Researcher: The target is a carboxypeptidase regulatory-like domain-containing protein from Schleiferiaceae: MAKAFSKAIFFISTLLIISCSPDNNPYKVTFRVTLPDGRPVQNAFIYLYTPVDNSLIDGYITTNQIGEATFSYDHKAIVEYEVGKGWYKRCDVVELQRGNIFVDVTIYPEGDPRRGCK

The starting design is an 88-residue minibinder: QQEEDEQLPKKLKQLLEEQGKKSKDREALREVLKKFLKDNGFPDDPDAVKKIKPPKNPDKDIELADKHSQLYFLGKFYRRIARRILAQ

Co-folded model of the target and the binder:
């Protein structure tokens, strides 16, 4: 019994170590894009940028079949984003933090003040 | 589909940066954009997006909504990249 237990502990510890991979981009945001009625939006376009002229962030991603898209970066940053599908849009800002920040985004038709776009 | 749409801005950025290494010329960057848009089935002027009548429901005309969004965001992306290149 003691020999089998020791082998199981060693095996579990080894698997955990082997499963770890370094993440060069540990600051992530996952968007979930929806219409005002709550339906997810596939292939919505998301442009992420910083407001400074020499911005190093040029995030351009699109949502999958469940309305989700992920952007990853190598440090903390405050980024502005614009989400669009057709004439529906949303503009806002998010702070990238270590880990995965989940952001629900509703896009709105032209003329809706909830779009937040200038 | 998703991979293709995300590759367009990357390809445009590469072409603009290659042109910027040759010269810091606004008209030359504009010509790169016009050719890129035409080659990919868009109007060669991103401001043409203002002339496209929106569908009432993007679910009913997904291809038009996608084309409109692509042209809009490619134009926005171009202006930021071109400004950055010209400021260097």
């Amino acid at each position: 019994m003691a020999k089998a237990f020791s082998k199981a502990i060693f095996f579990i510890s080894t698997l955990l170590i082997i499963s770890c991979s370094p993440d060069n981009n540990p600051y992530k945001v996952t968007f979930r894009v929806t219409l005002p009625d709550g339906r997810p939006v596939q292939n919505a376009f998301i442009y992420l940028y910083t407001p400074v002229d020499n911005s190093l962030i040029d995030g351009y991603i699109t949502t999958n079949q469940i309305g989700e898209a992920t952007f990853s970066y190598d440090h903390k940053a405050i980024v502005e984003y614009e989400v669009g599908k057709g004439w529906y849009k949303r503009c806002d800002v998010v702070e990238l933090q270590r880990g995965n920040i989940f952001v629900d985004v509703t896009i709105y038709p032209e003329g809706d003040p909830r779009r937040g776009c200038k | 589909q998703q991979e293709e749409d995300e590759q367009l801005p990357k390809k445009l950025k590469q072409l603009l940066e290659e042109q910027g290494k040759k010269s810091k010329d606004r008209e030359a960057l504009r010509e790169v954009l016009k050719k890129f848009l035409k080659d990919n089935g868009f109007p060669d002027d991103p401001d043409a997006v203002k002339k496209i009548k929106p569908p009432k429901n993007p679910d009913k005309d997904i291809e038009l909504a996608d084309k409109h969004s692509q042209l809009y965001f490619l134009g926005k992306f171009y202006r930021r990249i071109a400004r950055r290149i010209l400021a260097q």

Where do they meet?

Modeller: Mostly on the target's strands, where aromatic F45, Y47, Y49 and Y60 lie among charged D58, E82 and K85, beside a loop bearing G86 and W87. The binder's fourth helix crosses this surface, its first helix lies by target Y60 and T62, and a binder loop meets target W87. All structures and outcomes here are predictions, and real binding may differ.

Researcher: Taking that design as the parent, what comes of P to Y at position 9, K to R at 13 and I to F at 52?

Modeller: The mutant scores far below the parent. Binder Y9 meets target Y60 as proline does, but F52 loses isoleucine's contact with target W87, and binder E6 loses a hydrogen bond to target T62. No single edit can be blamed.

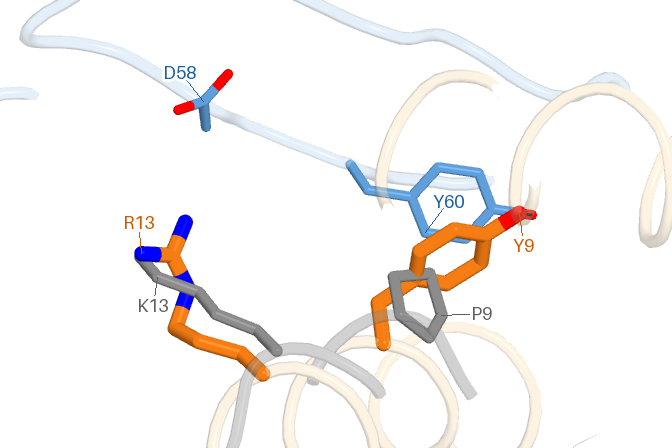
P to Y at 9 and K to R at 13, with old side chains gray, new ones orange, and target D58 and Y60 blue. These views use one predicted model apiece and draw its polar contacts as dashes; a bond that most other predictions lack is treated as absent in the text.

Researcher: What about A to L at position 65?

Modeller: Predicted binding is stronger, and this becomes the parent. In the fourth helix, alanine's backbone hydrogen bond to target G86 gives way to leucine resting against target K85, G86 and W87. The larger nonpolar side chain probably covers that loop better.

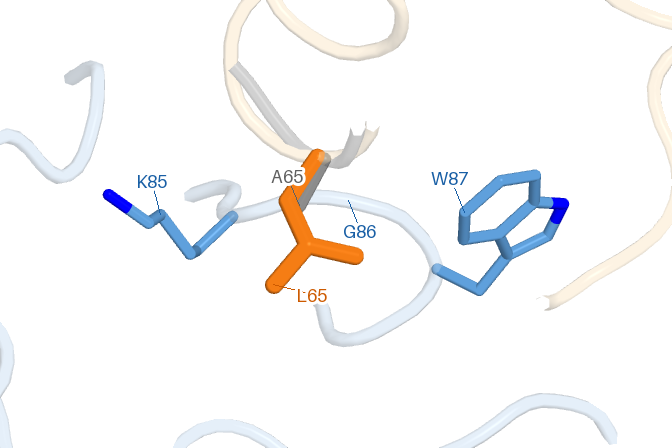
A to L at 65, with target K85, G86 and W87.

Researcher: And K to F at position 76?

Modeller: It is a far poorer predicted binder. Both side chains reach target Y47 from the fourth helix, but only lysine forms a salt bridge with target E82, so the charge seems important.

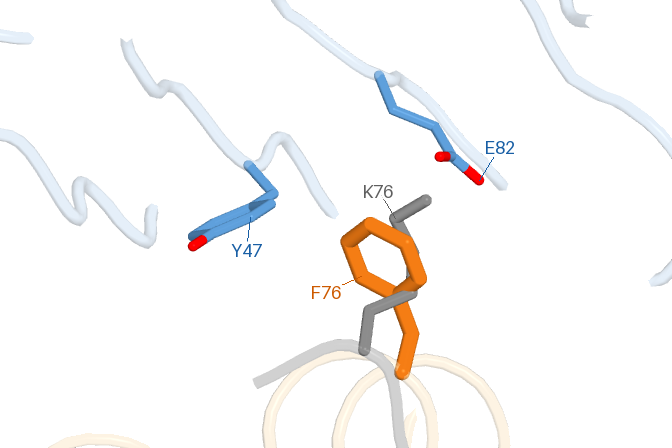
K to F at 76, with target Y47 and E82.

Researcher: How about D to E at position 5, Q to N at 70 and F to Y at 77?

Modeller: That is far inferior by the score. Binder N70 gains contact with target F45, and Y77 trades target Y60 for D58. The first helix, however, loses hydrogen bonds to target N43 and T62, which may outweigh any gain.

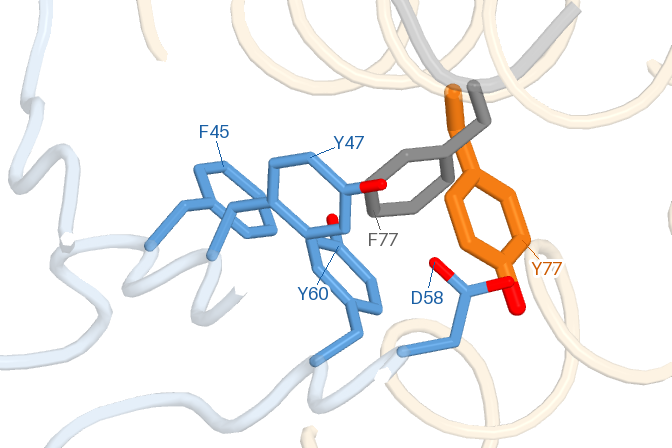
F to Y at 77, with target Y47, D58 and Y60.

Researcher: What does R to Y at position 80 do?

Modeller: Predicted binding is much weaker. Arginine, late in the fourth helix, lies along target Y47 and Y49, hydrogen-bonds to Y47 and the T50 backbone, and pairs with D58. Tyrosine instead touches target S55 and L56, apparently a poor exchange.

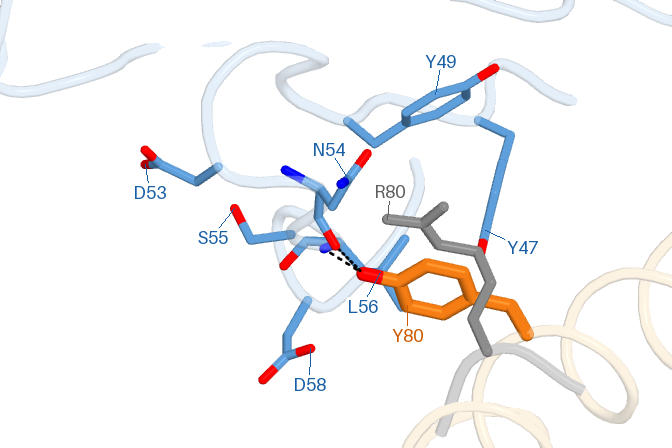
R to Y at 80, with target Y47, Y49, S55, L56 and D58.

Researcher: And S to D at position 69, K to E at 76 and R to Y at 80?

Modeller: This scores far below the parent. Its placement is too uncertain to read contacts. The parent's S69 hydrogen-bonds to the backbone of target G86, and an acid at binder position 76 could repel target E82, but the tyrosine is already costly alone.

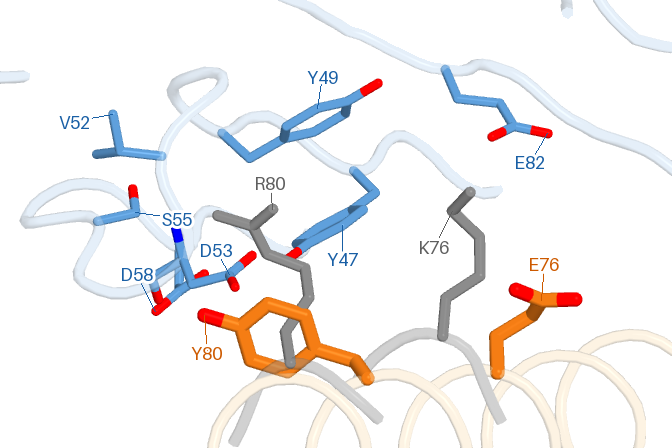
R to Y at 80 and K to E at 76, overlaid on the parent's pose, with target Y47, Y49, D58 and E82.

Researcher: What of E to L at position 6, H to I at 68 and F to A at 73?

Modeller: It is expected to be a much weaker binder, with no dependable placement. In the parent, E6 hydrogen-bonds to target T62, H68 to target G86 and W87, and F73 covers target F45 and Y47. Alanine would plausibly leave a hollow, though all three edits could contribute.

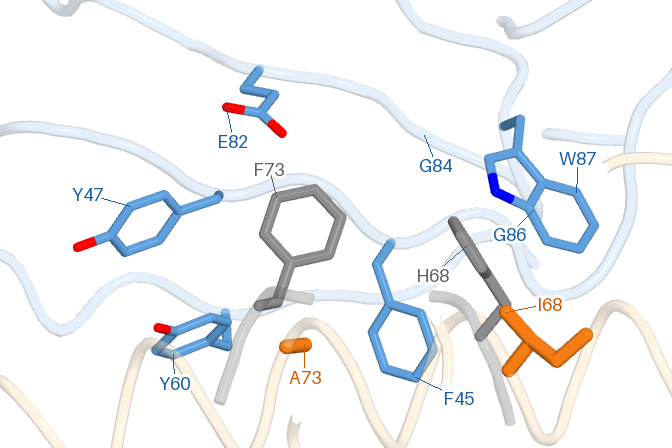
F to A at 73 and H to I at 68, with target F45, Y47, G86 and W87.

Researcher: How do P to M at position 9, E to K at 31 and I to Q at 52 fare?

Modeller: The mutant scores above the parent, and all three carry forward. In the first helix, M9 extends proline's contact with target Y60 to F45. Binder K31 makes no lasting contact, and Q52 only grazes target W87. Better aromatic coverage is a possible cause, though not isolated.

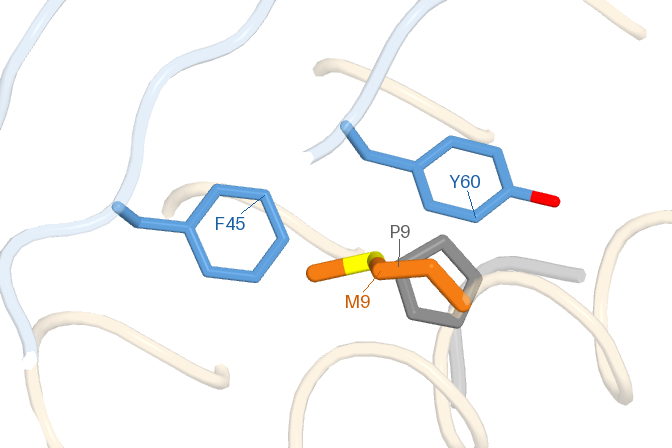
P to M at 9, with target F45 and Y60.

Researcher: And S to D at position 23, L to K at 64 and F to E at 73?

Modeller: Predicted binding is far weaker, and the pose is unreliable. The parent's S23 and L64 have little or no target contact, so suspicion falls on replacing the F73 ring with an acid beside target E82.

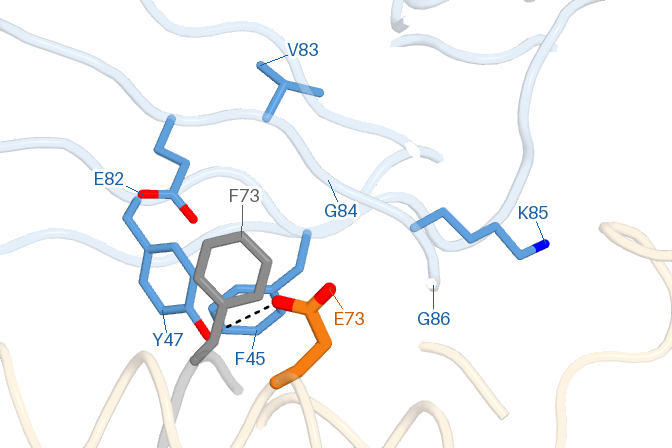
F to E at 73, with target F45, Y47, E82 and G84.

Researcher: What about E to Y at position 6, Y to F at 72 and I to M at 81?

Modeller: By the score it is far inferior, and it cannot be placed with confidence. The parent's E6 hydrogen-bonds to target T62 and its Y72 to target E82, while its I81 is peripheral. Losing the carboxylate or the hydroxyl could be responsible.

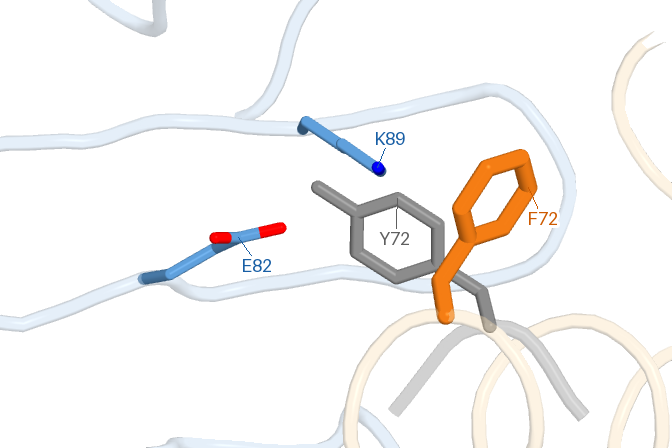
Y to F at 72, with target E82 and K89.

Researcher: And Q to R at position 2, D to E at 59 and R to K at 80?

Modeller: It scores about level with the parent, which stays. Binder R2 keeps the hydrogen bonds to target T62, and E59 gains a salt bridge with target R39. Binder K80 loses the bond to target T50 but still lies along Y47 and Y49, suggesting another long, positive side chain can serve.

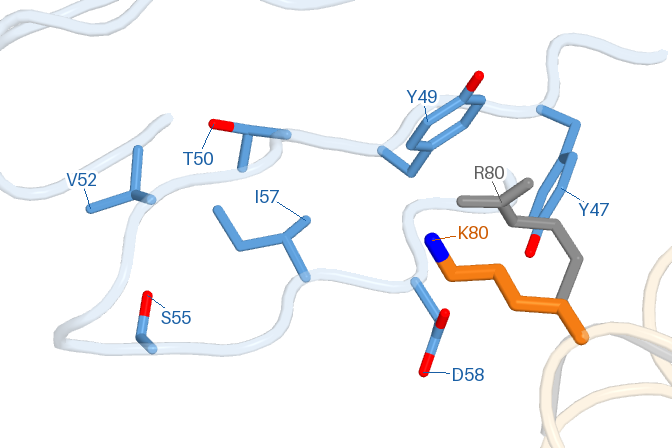
R to K at 80, with target Y47, Y49, T50 and D58.

Researcher: What happens with P to S at position 55?

Modeller: The mutant is a much poorer predicted binder. This loop proline rests against target W87, whereas serine has no steady partner, and new contacts elsewhere do not compensate. Proline probably supplies both a nonpolar face and loop stiffness.

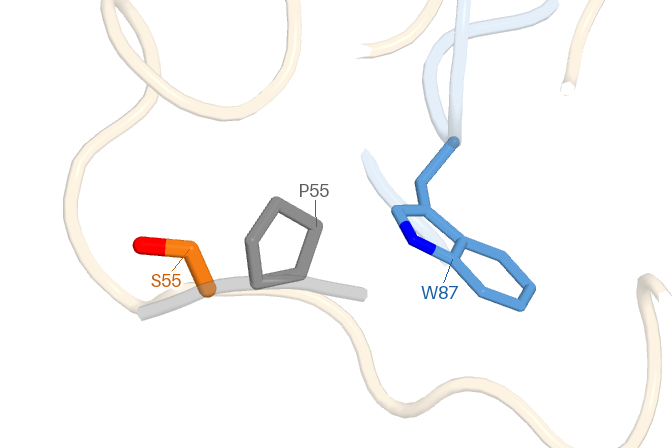
P to S at 55, with target W87.

Researcher: How about K to G at position 10, K to R at 13 and F to M at 77?

Modeller: It is expected to be a stronger binder and becomes the parent. Where lysine has no steady contact, binder R13 meets target Y60 and holds D58 by a salt bridge and a hydrogen bond to its backbone. Binder M77 keeps target Y47 and Y60 but leaves D58, and G10 remains marginal. Methionine may make room for arginine, though their effects are not separated.

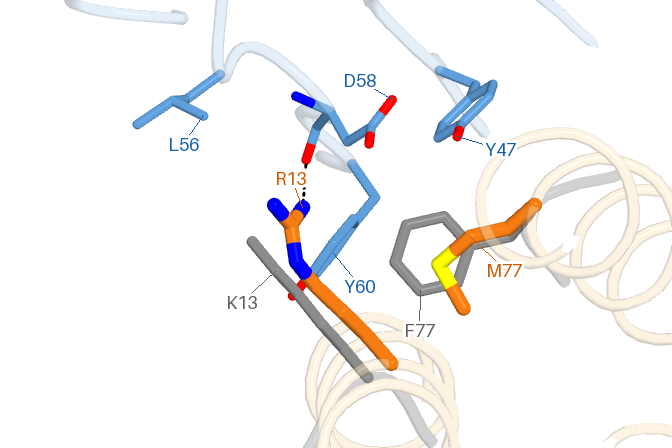
F to M at 77 and K to R at 13, with target Y47, D58 and Y60.

Researcher: And D to N at position 5, M to L at 9 and R to K at 13?

Modeller: Predicted binding is essentially unchanged, so the parent stays. Binder N5 preserves the hydrogen bond to target N43, and L9 retains target F45 and Y60, though not Y47. Binder K13 merely brushes target D58, which cautions against crediting arginine alone for the preceding gain.

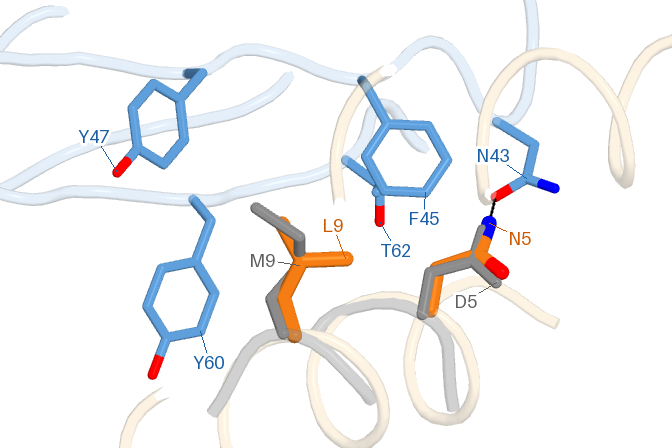
M to L at 9 and D to N at 5, with target N43, F45, Y47 and Y60.

Researcher: What of M to P at position 9, R to K at 13 and L to A at 65?

Modeller: That scores below the parent. Binder P9 misses target Y47, K13 lacks the salt bridge to target D58, and A65 offers only a backbone bond to target G86. This fits leucine's earlier benefit, although the other reversions may contribute.

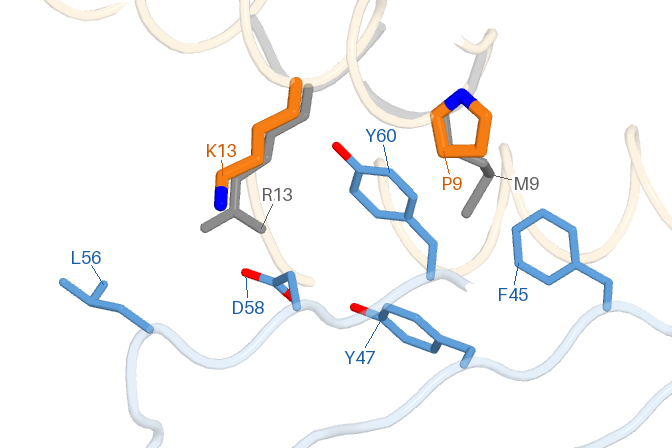
M to P at 9 and R to K at 13, with target F45, Y47, D58 and Y60.

Researcher: And L to K at position 65?

Modeller: It is a poorer predicted binder. Leucine's contacts with target G86 and W87 vanish, as does the salt bridge from binder D66 to target K85. With alanine also inferior, this spot seems to favor nonpolar bulk.

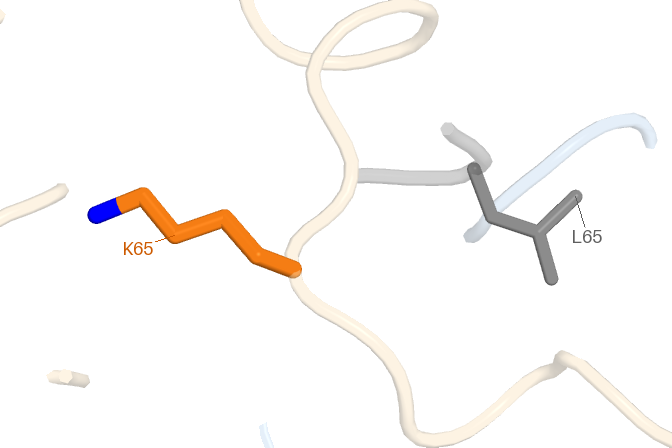
L to K at 65, with the parent overlaid on the mutant's pose and no target residue near enough to draw.

Researcher: How do D to L at position 66, S to Q at 69 and R to Q at 80 fare?

Modeller: Predicted binding is much weaker. Binder L66 loses aspartate's links to target N43 and K85, Q69 swaps the bond to target G86 for contact with F45, and Q80 keeps target Y49 but loses Y47 and D58. The lost polar pairings probably add up.

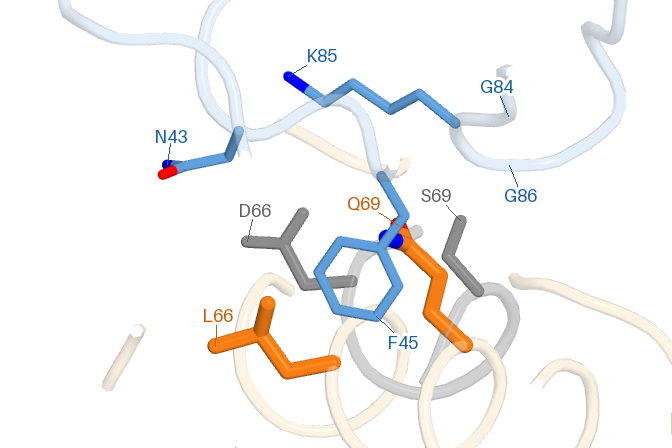
S to Q at 69 and D to L at 66, with target N43, F45, K85 and G86.

Researcher: What about Q to G at position 1, K to H at 53 and D to Q at 66?

Modeller: The mutant is inferior by the score. Binder positions 1 and 53 hardly reach the target either way. The likelier cause is neutral Q66, which gives up the hydrogen bond to target N43 and the salt bridge with K85.

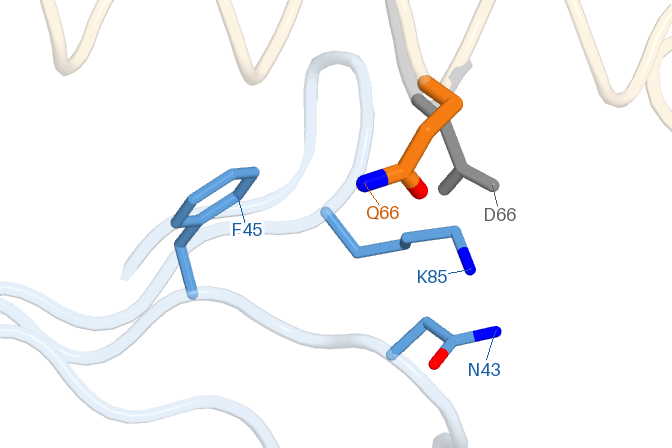
D to Q at 66, with target N43, F45 and K85.

Researcher: Which design is best overall?

Modeller: The current parent, which carries M9, G10, R13, K31, Q52, L65 and M77, has a confidently predicted interface and scores far above the start: QQEEDEQLMGKLRQLLEEQGKKSKDREALRKVLKKFLKDNGFPDDPDAVKKQKPPKNPDKDIELLDKHSQLYFLGKMYRRIARRILAQ

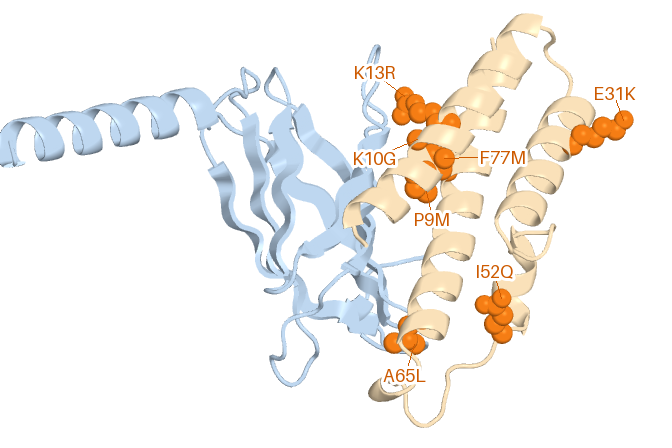
The final complex, with the target pale blue, the binder pale orange and side chains that differ from the start as orange spheres.

Researcher: So what does this target want from a binder?

Modeller: The predictions favor nonpolar cover for its aromatic residues, bordered by matching charges. Single edits give the clearest support, for binder L65 and P55 against target W87, K76 beside target E82, and R80 along target Y47 and Y49, where lysine also seems tolerated.

Combined edits suggest keeping the binder's central F73 ring, an acid at 66 for target K85, and hydrogen bonding from binder E6, S69 and Y72. They are also consistent with methionine or leucine at binder position 9, methionine at 77, and arginine or lysine at 13. The predictions disfavor aromatic replacements for the charges at 76 and 80, alanine or lysine at 65, serine at 55 and, less certainly, a small or acidic residue at 73.